# Point mutations in an antibody Fv directed at a Sphingobacteriaceae anti-sigma factor antagonist

The binder covers a largely helical surface of the anti-sigma factor antagonist from Sphingobacteriaceae, where a patch of leucines and valines is bordered by charged side chains and a tyrosine-bearing loop. All structures and outcomes described here are model predictions, and none has been checked by experiment.

Target sequence: MILRTHLLNNALIADIQLKEANLANAEQFKSELMSLINKGNKYVIVNFEQVIYVDSSFLGALVSALKLAMNNGGDIAVVGLNNDIRSLFQLVRLDKVFRIYTNTQEALTGA

Starting Fv: VH: EVQLVESGAEVKKPGSSVKVSCKASGDTSGLQIISWVRQAPGQGLEWMGGIIRYIDDTNYAQKFQGRVTITADESTSTAYMELSSLRSEDTAVYYCARINPAATPSRKIAVIMDVWGQGTTVTVSS VL: QSALTQPASVSGSLGQSVTISCTGSSSDLIRNNAVSWYQQHPGKAPNLMIYDTTRPSGVSNRFSGSKSGNTASLTISGLQAEDEADYYCSSRLSDLKLVFGGGTKLTVL

Predicted starting complex, target first:
Amino acid sequence: MILRTHLLNNALIADIQLKEANLANAEQFKSELMSLINKGNKYVIVNFEQVIYVDSSFLGALVSALKLAMNNGGDIAVVGLNNDIRSLFQLVRLDKVFRIYTNTQEALTGA
Amino acid sequence: EVQLVESGAEVKKPGSSVKVSCKASGDTSGLQIISWVRQAPGQGLEWMGGIIRYIDDTNYAQKFQGRVTITADESTSTAYMELSSLRSEDTAVYYCARINPAATPSRKIAVIMDVWGQGTTVTVSS
Amino acid sequence: QSALTQPASVSGSLGQSVTISCTGSSSDLIRNNAVSWYQQHPGKAPNLMIYDTTRPSGVSNRFSGSKSGNTASLTISGLQAEDEADYYCSSRLSDLKLVFGGGTKLTVL
């Protein structure tokens, strides 16, 4: 399993258990995350804290999951990006698509 | 995984416009960032512009700014490139390609075109 | 003019190695970016061979990429007839704006 999850308030915290989030694991990540959304989790916080490398295959899986969440009346927030991954989010304009916070606490408060 | 299929060959007169389509299929992951590259007969590859489909954000090469318009239809997974005010030097093969950027551990961003359409031949003649 | 300069042609015999160079007009294009390499056979779309020093899945280990200073290089070892093609380097100018080198025709003797 790629995601370790726990509930906090009315949000699901999904911690990515990978250092390298790439093509090799993008499909499993999408399947796990979409399954959680389909179980009725409206607000999901995806935590990149352990992730040091990402490619666009993995980010595409995240965008697909966001589309599903929004269709179900929910949303996905992103936390824990290192500087290099944050720069990639900005380059591909994912900072305009996702709510991005420094950490889980800020995501829960909507800061 | 992802396949890009372009529209068929076109013959156009000078001063007209052409609109080439690029339909994506089989995409299970990856960002939907499509770019357009042309190649005139006997010439090299020339990047024209691209679109980030999920927010309709476009970038154009300076050479084509004002003549090229790139759009996308999310419902059909299709991108379009329209080139206006055609001239004979616009005779070329027009490719669409998926841009696949990634952050690397060495603090570099790799920007690649890893999936290409088959190319659309556009001939501009009187 | 292209911001990336490649030789117009290179040649090598079957089984030998060749190297194709790509030199940037500025250090940002080569030293500070991951350079990509594309192979194109006549009448066909380009195909990604190398980005930086990484080989995509399905690309022969006879292809390798390197860089030194303001020059990126594609090395093809154990030359085969099907390696005869045009080769293009590419890099990022800014944002998602890209540029190609002028291309190199590889002839296998």
């Amino acid at each position: 399993m790629i995601l370790r999850t726990h509930l906090l308030n009315n949000a699901l915290i999904a911690d990515i258990q990978l250092k390298e989030a790439n093509l090799a694991n993008a499909e499993q990540f999408k399947s796990e995350l979409m399954s959680l959304i389909n179980k009725g989790n409206k607000y999901v916080i995806v935590n990149f804290e352990q992730v040091i490398y990402v490619d666009s295959s993995f980010l595409g899986a995240l965008v697909s999951a966001l589309k599903l969440a929004m269709n179900n009346g929910g949303d996905i927030a992103v936390v824990g990006l290192n500087n290099d991954i944050r720069s990639l989010f900005q380059l591909v304009r994912l900072d305009k698509v996702f709510r991005i916070y420094t950490n889980t606490q800020e995501a829960l408060t909507g800061a | 995984e992802v396949q890009l299929v372009e529209s068929g060959a076109e013959v156009k007169k000078p001063g007209s416009s052409v609109k080439v389509s690029c339909k994506a299929s089989g995409d299970t992951s990856g960002l939907q960032i499509i770019s357009w590259v042309r190649q005139a007969p006997g010439q090299g590859l020339e990047w024209m512009g691209g679109i980030i489909r999920y927010i309709d954000d476009t970038n154009y090469a300076q050479k084509f700014q004002g003549r090229v318009t790139i759009t996308a239809d999310e419902s059909t997974s299709t991108a379009y490139m329209e080139l206006s005010s055609l001239r004979s030097e616009d005779t070329a093969v027009y490719y669409c390609a998926r841009i696949n950027p990634a952050a690397t551990p060495s603090r570099k961003i790799a920007v690649i075109m890893d999936v290409w359409g088959q190319g659309t031949t556009v001939t501009v003649s009187s | 003019q292209s911001a990336l300069t490649q030789p117009a042609s290179v040649s090598g015999s079957l089984g030998q190695s060749v190297t194709i160079s790509c030199t940037g007009s500025s250090s940002d294009l080569i030293r500070n970016n991951a350079v990509s390499w594309y192979q194109q056979h006549p009448g066909k779309a380009p195909n990604l061979m190398i980005y930086d020093t990484t080989r995509p899945s399905g690309v022969s280990n006879r292809f390798s990429g390197s860089k030194s200073g303001n020059t990126a290089s594609l090395t093809i070892s154990g030359l085969q007839a099907e390696d005869e093609a045009d080769y293009y380097c590419s890099s990022r100018l800014s944002d998602l704006k890209l540029v190609f080198g002028g291309g190199t025709k590889l002839t296998v003797l």

Binder residues carry the prefix HC (heavy chain) or LC (light chain), and residues without a prefix belong to the target. Numbering is sequential along each chain and follows no antibody scheme.

In the starting design, HC CDR-H1 and CDR-H2 gather around target Val92 and Arg93. CDR-H3 runs along Tyr53 to Ser56 and reaches Asp84 and Leu88, while LC Leu96 rests on Leu91. Each design adds a single mutation to the running best, initially the starting Fv.

1. Binding of the HC Asn100→Leu variant is predicted to be essentially unchanged. This CDR-H3 position trades a hydrogen bond to target Ser56 for packing against the same residue. HC Ala103 also loses its backbone hydrogen bond with Val54, and HC Thr104 leaves Tyr53. The new packing may offset these losses, but the mutation is not kept.

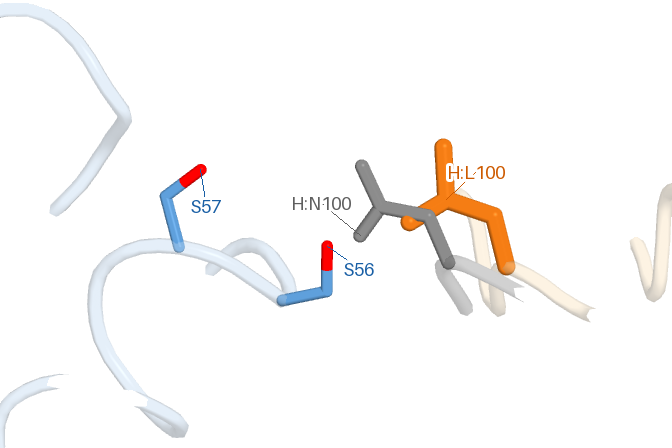
HC Asn100→Leu beside target Ser56 and Ser57, with the old side chain in gray, the new one in orange and target residues in blue. Here and below, any dashes link polar atoms that lie close in one sampled model; a bond that most other predictions lack is treated as absent in the text.

2. LC Asp95→Trp is predicted to make the Fv bind far worse. The aspartate, in CDR-L3, only grazes target Leu91. The tryptophan variant cannot be placed with confidence, so no contacts are available to explain the drop. The aspartate stays.

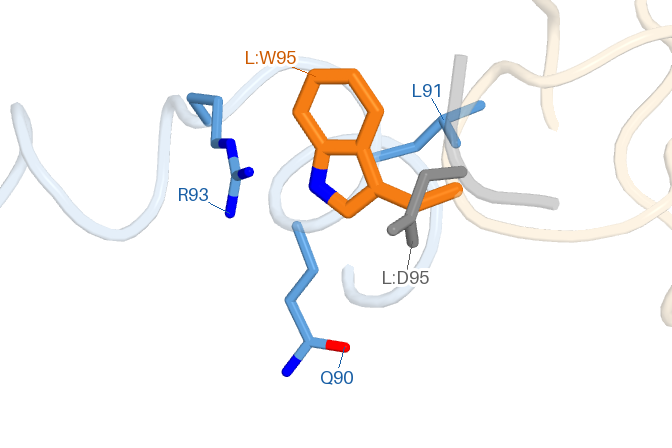
LC Asp95→Trp with target Gln90, Leu91 and Arg93.

3. If tested, HC Tyr54→Lys is expected to come out level with the running best. The CDR-H2 tyrosine hydrogen-bonds to the backbone of target Val92 and lies against Leu94 and Val97. In a shifted pose, the lysine meets Gly60 and Val63, hydrogen-bonds to Ser64 and makes a backbone hydrogen bond to Lys67. HC Ile55 gains Val63, Leu94 and Val97, while HC Leu31 leaves Ser56 and Gly60 and HC Ile33 leaves Val92. Gains and losses appear to cancel, and the tyrosine is retained.

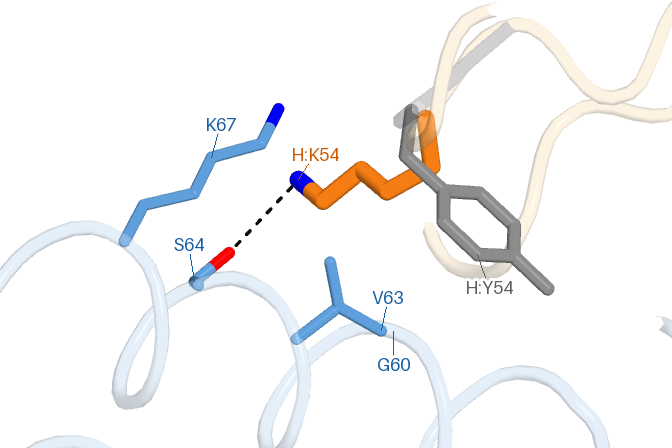
HC Tyr54→Lys with target Gly60, Val63, Ser64 and Lys67, the old binder superposed on the new pose.

4. The binder bearing HC Asp57→Glu is modelled as engaging the target about as tightly as the running best does. Either acid at this CDR-H2 position lies against target Arg93 and forms a salt bridge with it, suggesting that the extra length is easily absorbed. HC Leu31 moves from Val92 to Leu94, HC Ala103 leaves Leu88, and framework HC Glu74 loses its salt bridge with Lys67. The mutation is not adopted.

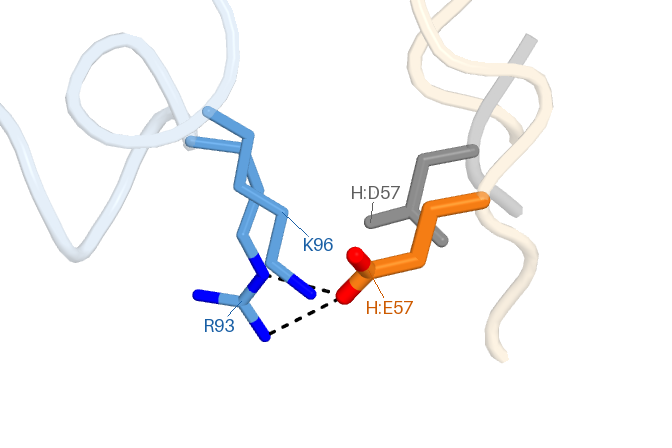
HC Asp57→Glu with target Arg93 and Lys96.

5. In computed binding, the HC Gly30→Asn variant is about unchanged. The CDR-H1 glycine skims target Ser56, Ser57 and Gly60, whereas asparagine hydrogen-bonds to Ser64. The salt bridge from HC Arg107 to Asp84 is lost, which may cancel the gain. Glycine remains.

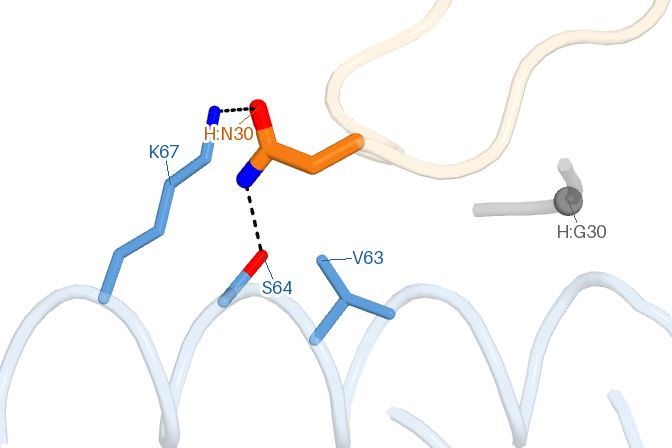
HC Gly30→Asn with target Val63, Ser64 and Lys67, the old binder superposed on the new pose.

6. LC Asp95→Leu makes the Fv a worse binder in the prediction. Leucine turns a marginal contact with target Leu91 into hydrophobic packing, but HC Ala103 loses Leu88 and HC Thr104 loses Tyr53. The local gain may come at the expense of how CDR-H3 sits, and the mutation is dropped.

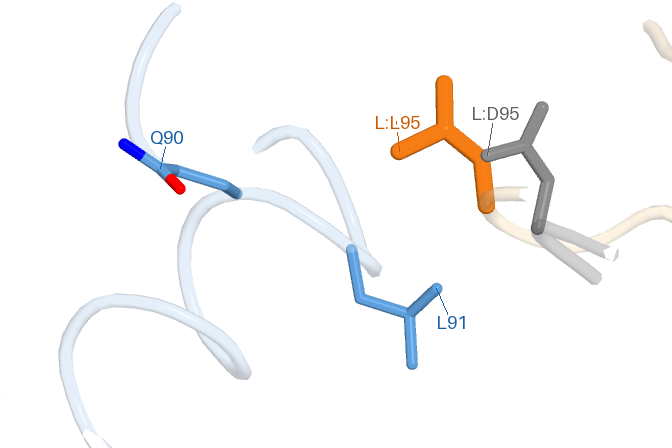
LC Asp95→Leu with target Gln90 and Leu91.

7. LC Asp95→Phe is expected to fall behind the running best if tested. The ring lies against target Leu91 and Arg93, where aspartate only brushes Leu91, and the salt bridge between HC Arg107 and Asp84 disappears. As with leucine, added packing here coincides with a loss in CDR-H3. The running best is unchanged.

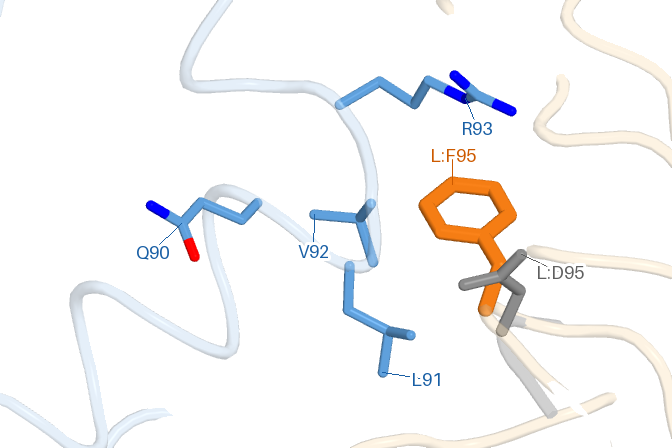
LC Asp95→Phe with target Gln90, Leu91, Val92 and Arg93.

8. The binder bearing HC Ile33→Lys is predicted to engage the target less tightly than the running best does. The CDR-H1 isoleucine rests on target Val92, and the lysine variant yields no reliable pose. A charge beside the hydrophobic patch is a plausible cause, although no contacts confirm it. Isoleucine is retained.

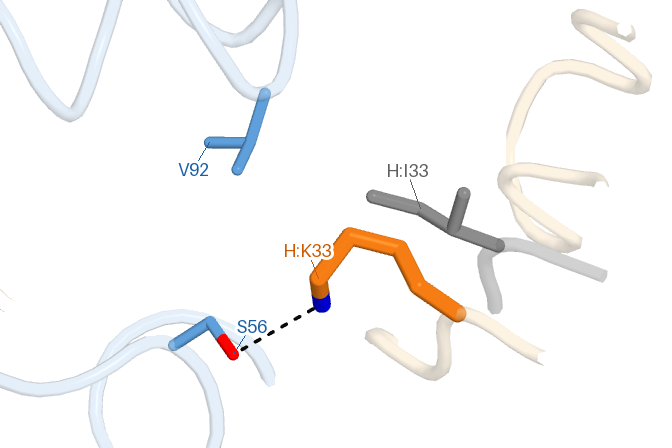
HC Ile33→Lys with target Ser56 and Val92.

9. Modelled binding of the HC Ile109→Met variant is about the same as that of the running best. The CDR-H3 isoleucine contacts target Leu91, and the longer, flexible methionine extends this to Ser87 and Leu88. HC Glu74 loses its salt bridge with Lys67, perhaps offsetting the wider coverage. The mutation is not kept.

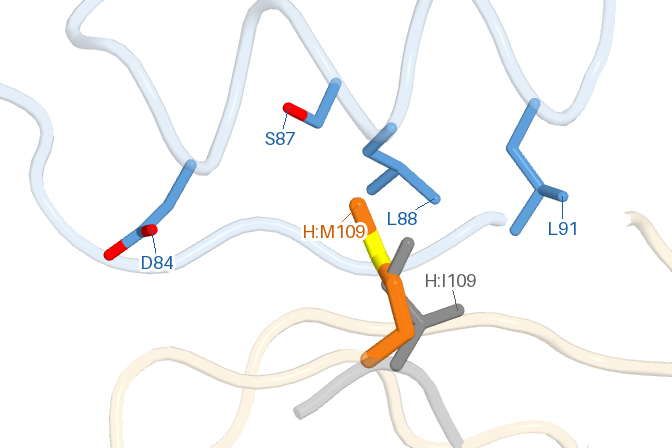
HC Ile109→Met with target Asp84, Ser87, Leu88 and Leu91.

10. HC Pro101→Val is predicted to make the Fv bind far better. Both residues, in CDR-H3, pack against target Leu88 and Val92 and share a main-chain hydrogen bond with Ser56. Valine adds further backbone hydrogen bonding to Ser56, plausibly because it has the amide NH that proline lacks. This appears to outweigh the lost contacts of HC Leu31 with Gly60, HC Ala103 with Leu88 and HC Thr104 with Tyr53. The design becomes the running best.

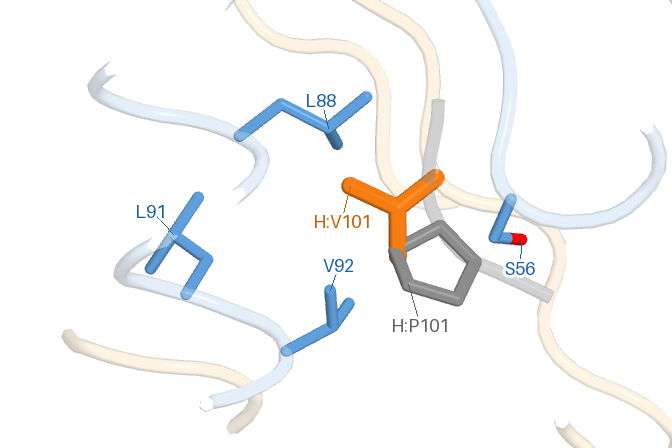
HC Pro101→Val with target Ser56, Leu88, Leu91 and Val92.

11. If tested, HC Asn100→Phe is expected to come out ahead of the running best. Asparagine hydrogen-bonds to target Ser56, including its backbone, whereas phenylalanine lies across Asp55 and Ser56. HC Leu31 also regains Gly60. A broad ring may cover this polar surface well enough to repay the lost hydrogen bonding, whereas leucine, tried beside HC Pro101, reaches only Ser56. The mutation is carried forward with HC Val101.

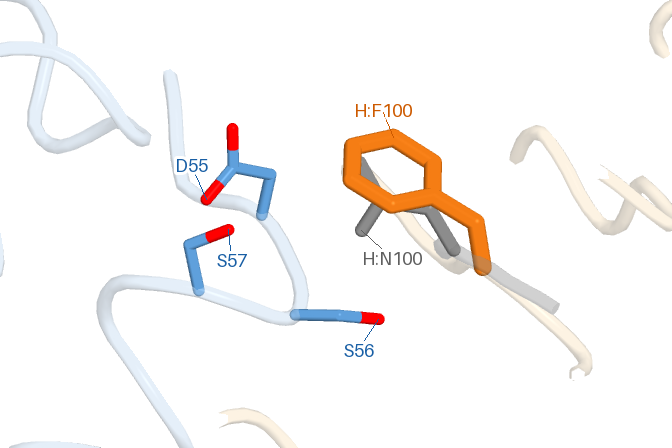
HC Asn100→Phe with target Asp55, Ser56 and Ser57.

12. The binder bearing HC Thr104→Ile is computed to hold the target about as tightly as the running best does. In the current background the CDR-H3 threonine touches target Tyr53, and isoleucine does the same. Either β-branched side chain seems adequate against the ring, and threonine stays.

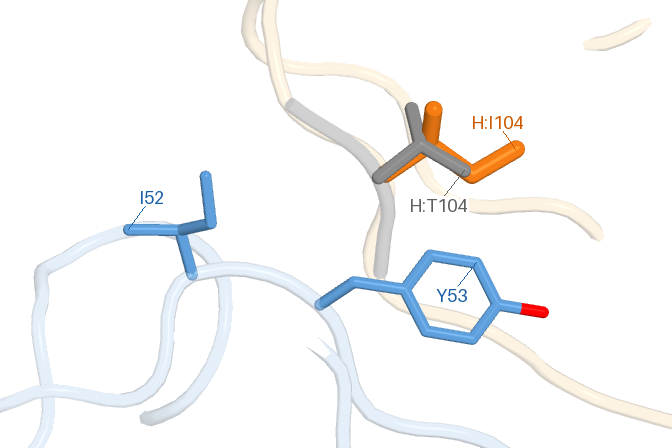
HC Thr104→Ile with target Ile52 and Tyr53.

13. Predicted binding of the HC Phe100→Ile variant is impaired. The ring's packing against target Asp55 and Ser56 gives way to glancing contact with these residues and Ser57, and HC Val101 no longer packs against Ser56. Hydrophobicity alone therefore seems insufficient, with the shorter, branched isoleucine probably lacking the reach. Phenylalanine is retained.

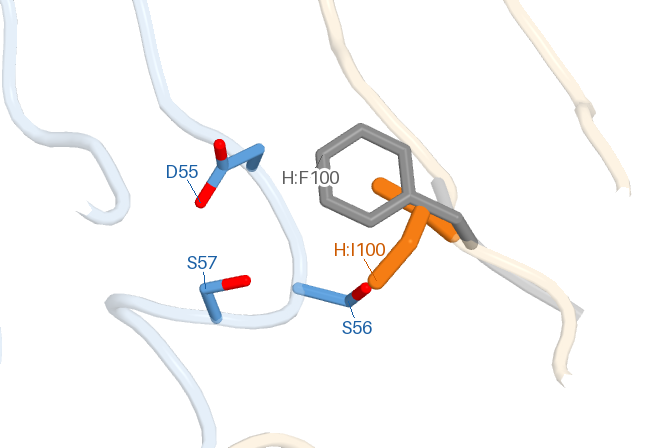
HC Phe100→Ile with target Asp55, Ser56 and Ser57.

14. HC Ile52→Pro makes little difference to predicted binding. The CDR-H2 isoleucine sits against target Val92 and Arg93, while proline scarcely reaches Val92. HC Ile55 picks up Lys96, and HC Leu31 loses Gly60. The contacts do not fully explain why the reduced packing is tolerated. The mutation is not adopted.

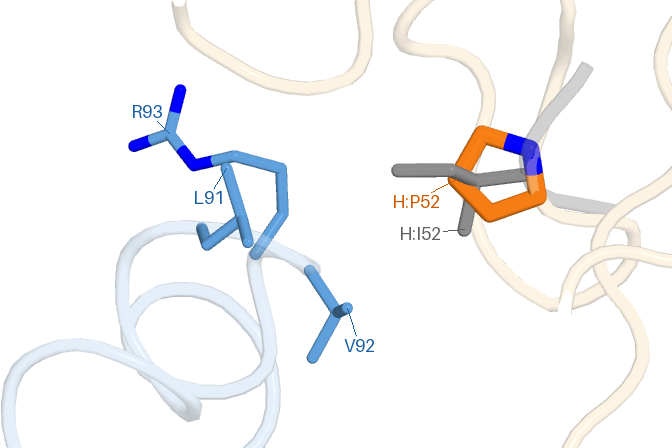
HC Ile52→Pro with target Leu91, Val92 and Arg93.

15. In a test, HC Ala102→Val is expected to finish level with the running best. The CDR-H3 alanine contacts target Tyr53 and Asp55. Valine keeps only Asp55, while HC Leu31 gains Leu94. The added bulk apparently finds no further surface to cover, and alanine remains.

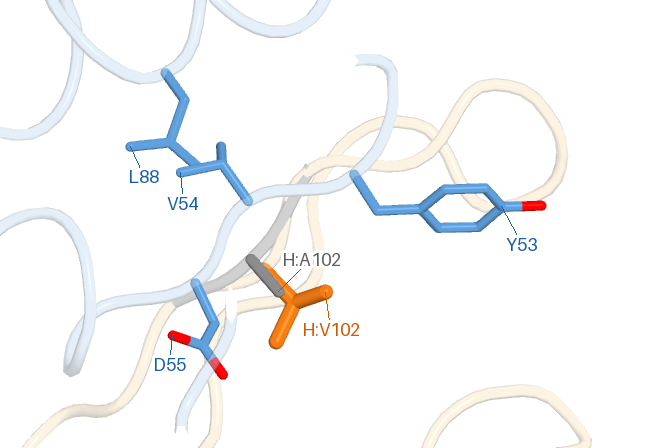
HC Ala102→Val with target Tyr53, Val54, Asp55 and Leu88.

16. The binder bearing LC Asp95→Leu, now alongside HC Phe100 and HC Val101, is predicted to engage the target about as tightly as the running best does. Both aspartate and leucine merely brush target Leu91. Neither the packing nor the CDR-H3 losses of design 6 appear, suggesting that the cost of this mutation depends on its background. It is not kept.

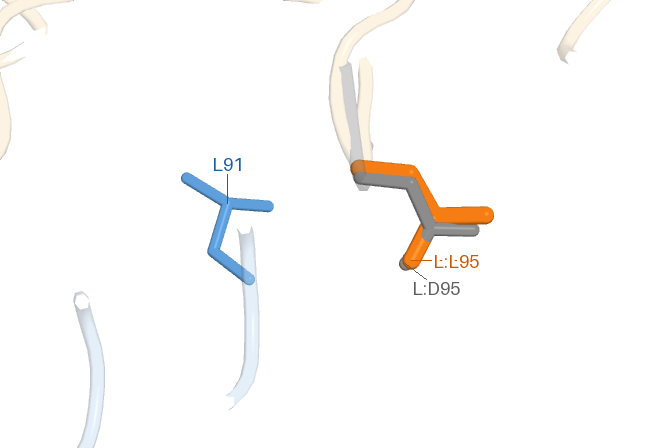
LC Asp95→Leu with target Leu91.

17. Binding of the HC Ala103→Ile variant is predicted to be improved. This CDR-H3 position keeps its main-chain hydrogen bond with target Val54 and its packing against Asp84 and Leu88, and it exchanges Ile85 for Tyr53. HC Arg107 also settles against target Ile52 and Tyr53, and HC Leu31 gains Leu94. The larger aliphatic side chain probably fills the space between the target's loop and helix more fully. The mutation is carried forward.

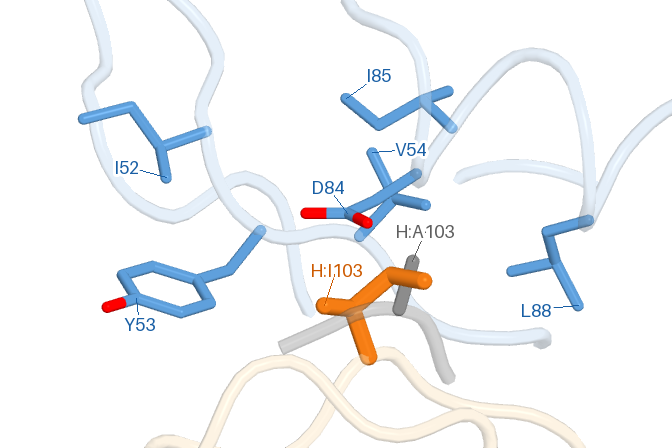
HC Ala103→Ile with target Ile52, Tyr53, Val54, Asp84, Ile85 and Leu88.

The best design overall is design 17, which combines HC Asn100→Phe, HC Pro101→Val and HC Ala103→Ile. It is predicted to bind far better than the starting Fv, and its interface is modelled with confidence. HC Asp27 lies close to the like-charged target Glu27, a possible repulsion that no design examines.

Final Fv: VH: EVQLVESGAEVKKPGSSVKVSCKASGDTSGLQIISWVRQAPGQGLEWMGGIIRYIDDTNYAQKFQGRVTITADESTSTAYMELSSLRSEDTAVYYCARIFVAITPSRKIAVIMDVWGQGTTVTVSS VL: QSALTQPASVSGSLGQSVTISCTGSSSDLIRNNAVSWYQQHPGKAPNLMIYDTTRPSGVSNRFSGSKSGNTASLTISGLQAEDEADYYCSSRLSDLKLVFGGGTKLTVL

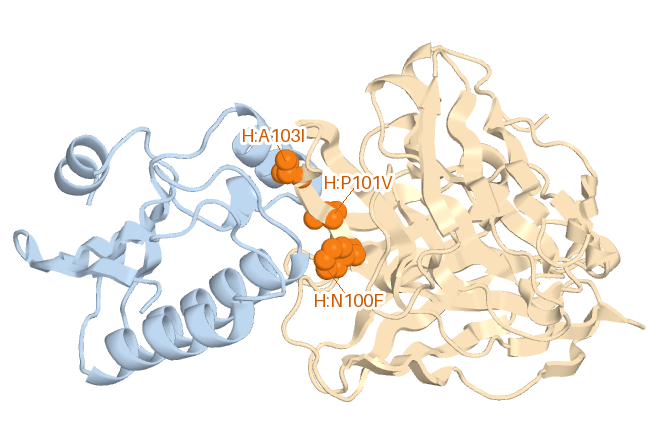
The final complex, with the target in pale blue, the binder in pale orange and the side chains that differ from the start as orange spheres.

Against this target, the predictions favor a CDR-H3 whose backbone hydrogen-bonds to Val54 and Ser56 while its side chains cover the neighboring surface. The preferred residues are an aromatic HC Phe100 over Asp55 and Ser56, a compact hydrophobic HC Val101 with a free backbone NH beside Leu88 and Val92, and a larger aliphatic HC Ile103 between Tyr53 and Leu88. Around them, HC Leu31, HC Ile33 and HC Tyr54 cover the hydrophobic patch at Val92, and LC Leu96 covers Leu91. At the rim, HC Asp57, HC Glu74 and HC Arg107 supply charges complementary to Arg93, Lys67 and Asp84, respectively.

The mutations tried at HC positions 30, 52, 54, 57, 102, 104 and 109 are tolerated without predicted benefit, so a new contact alone is a poor guide to improvement. The predictions disfavor proline at HC 101, isoleucine in place of the ring at HC 100, and lysine at HC 33. They also argue against large hydrophobic residues at LC 95, which are neutral at best and can cost contacts in CDR-H3.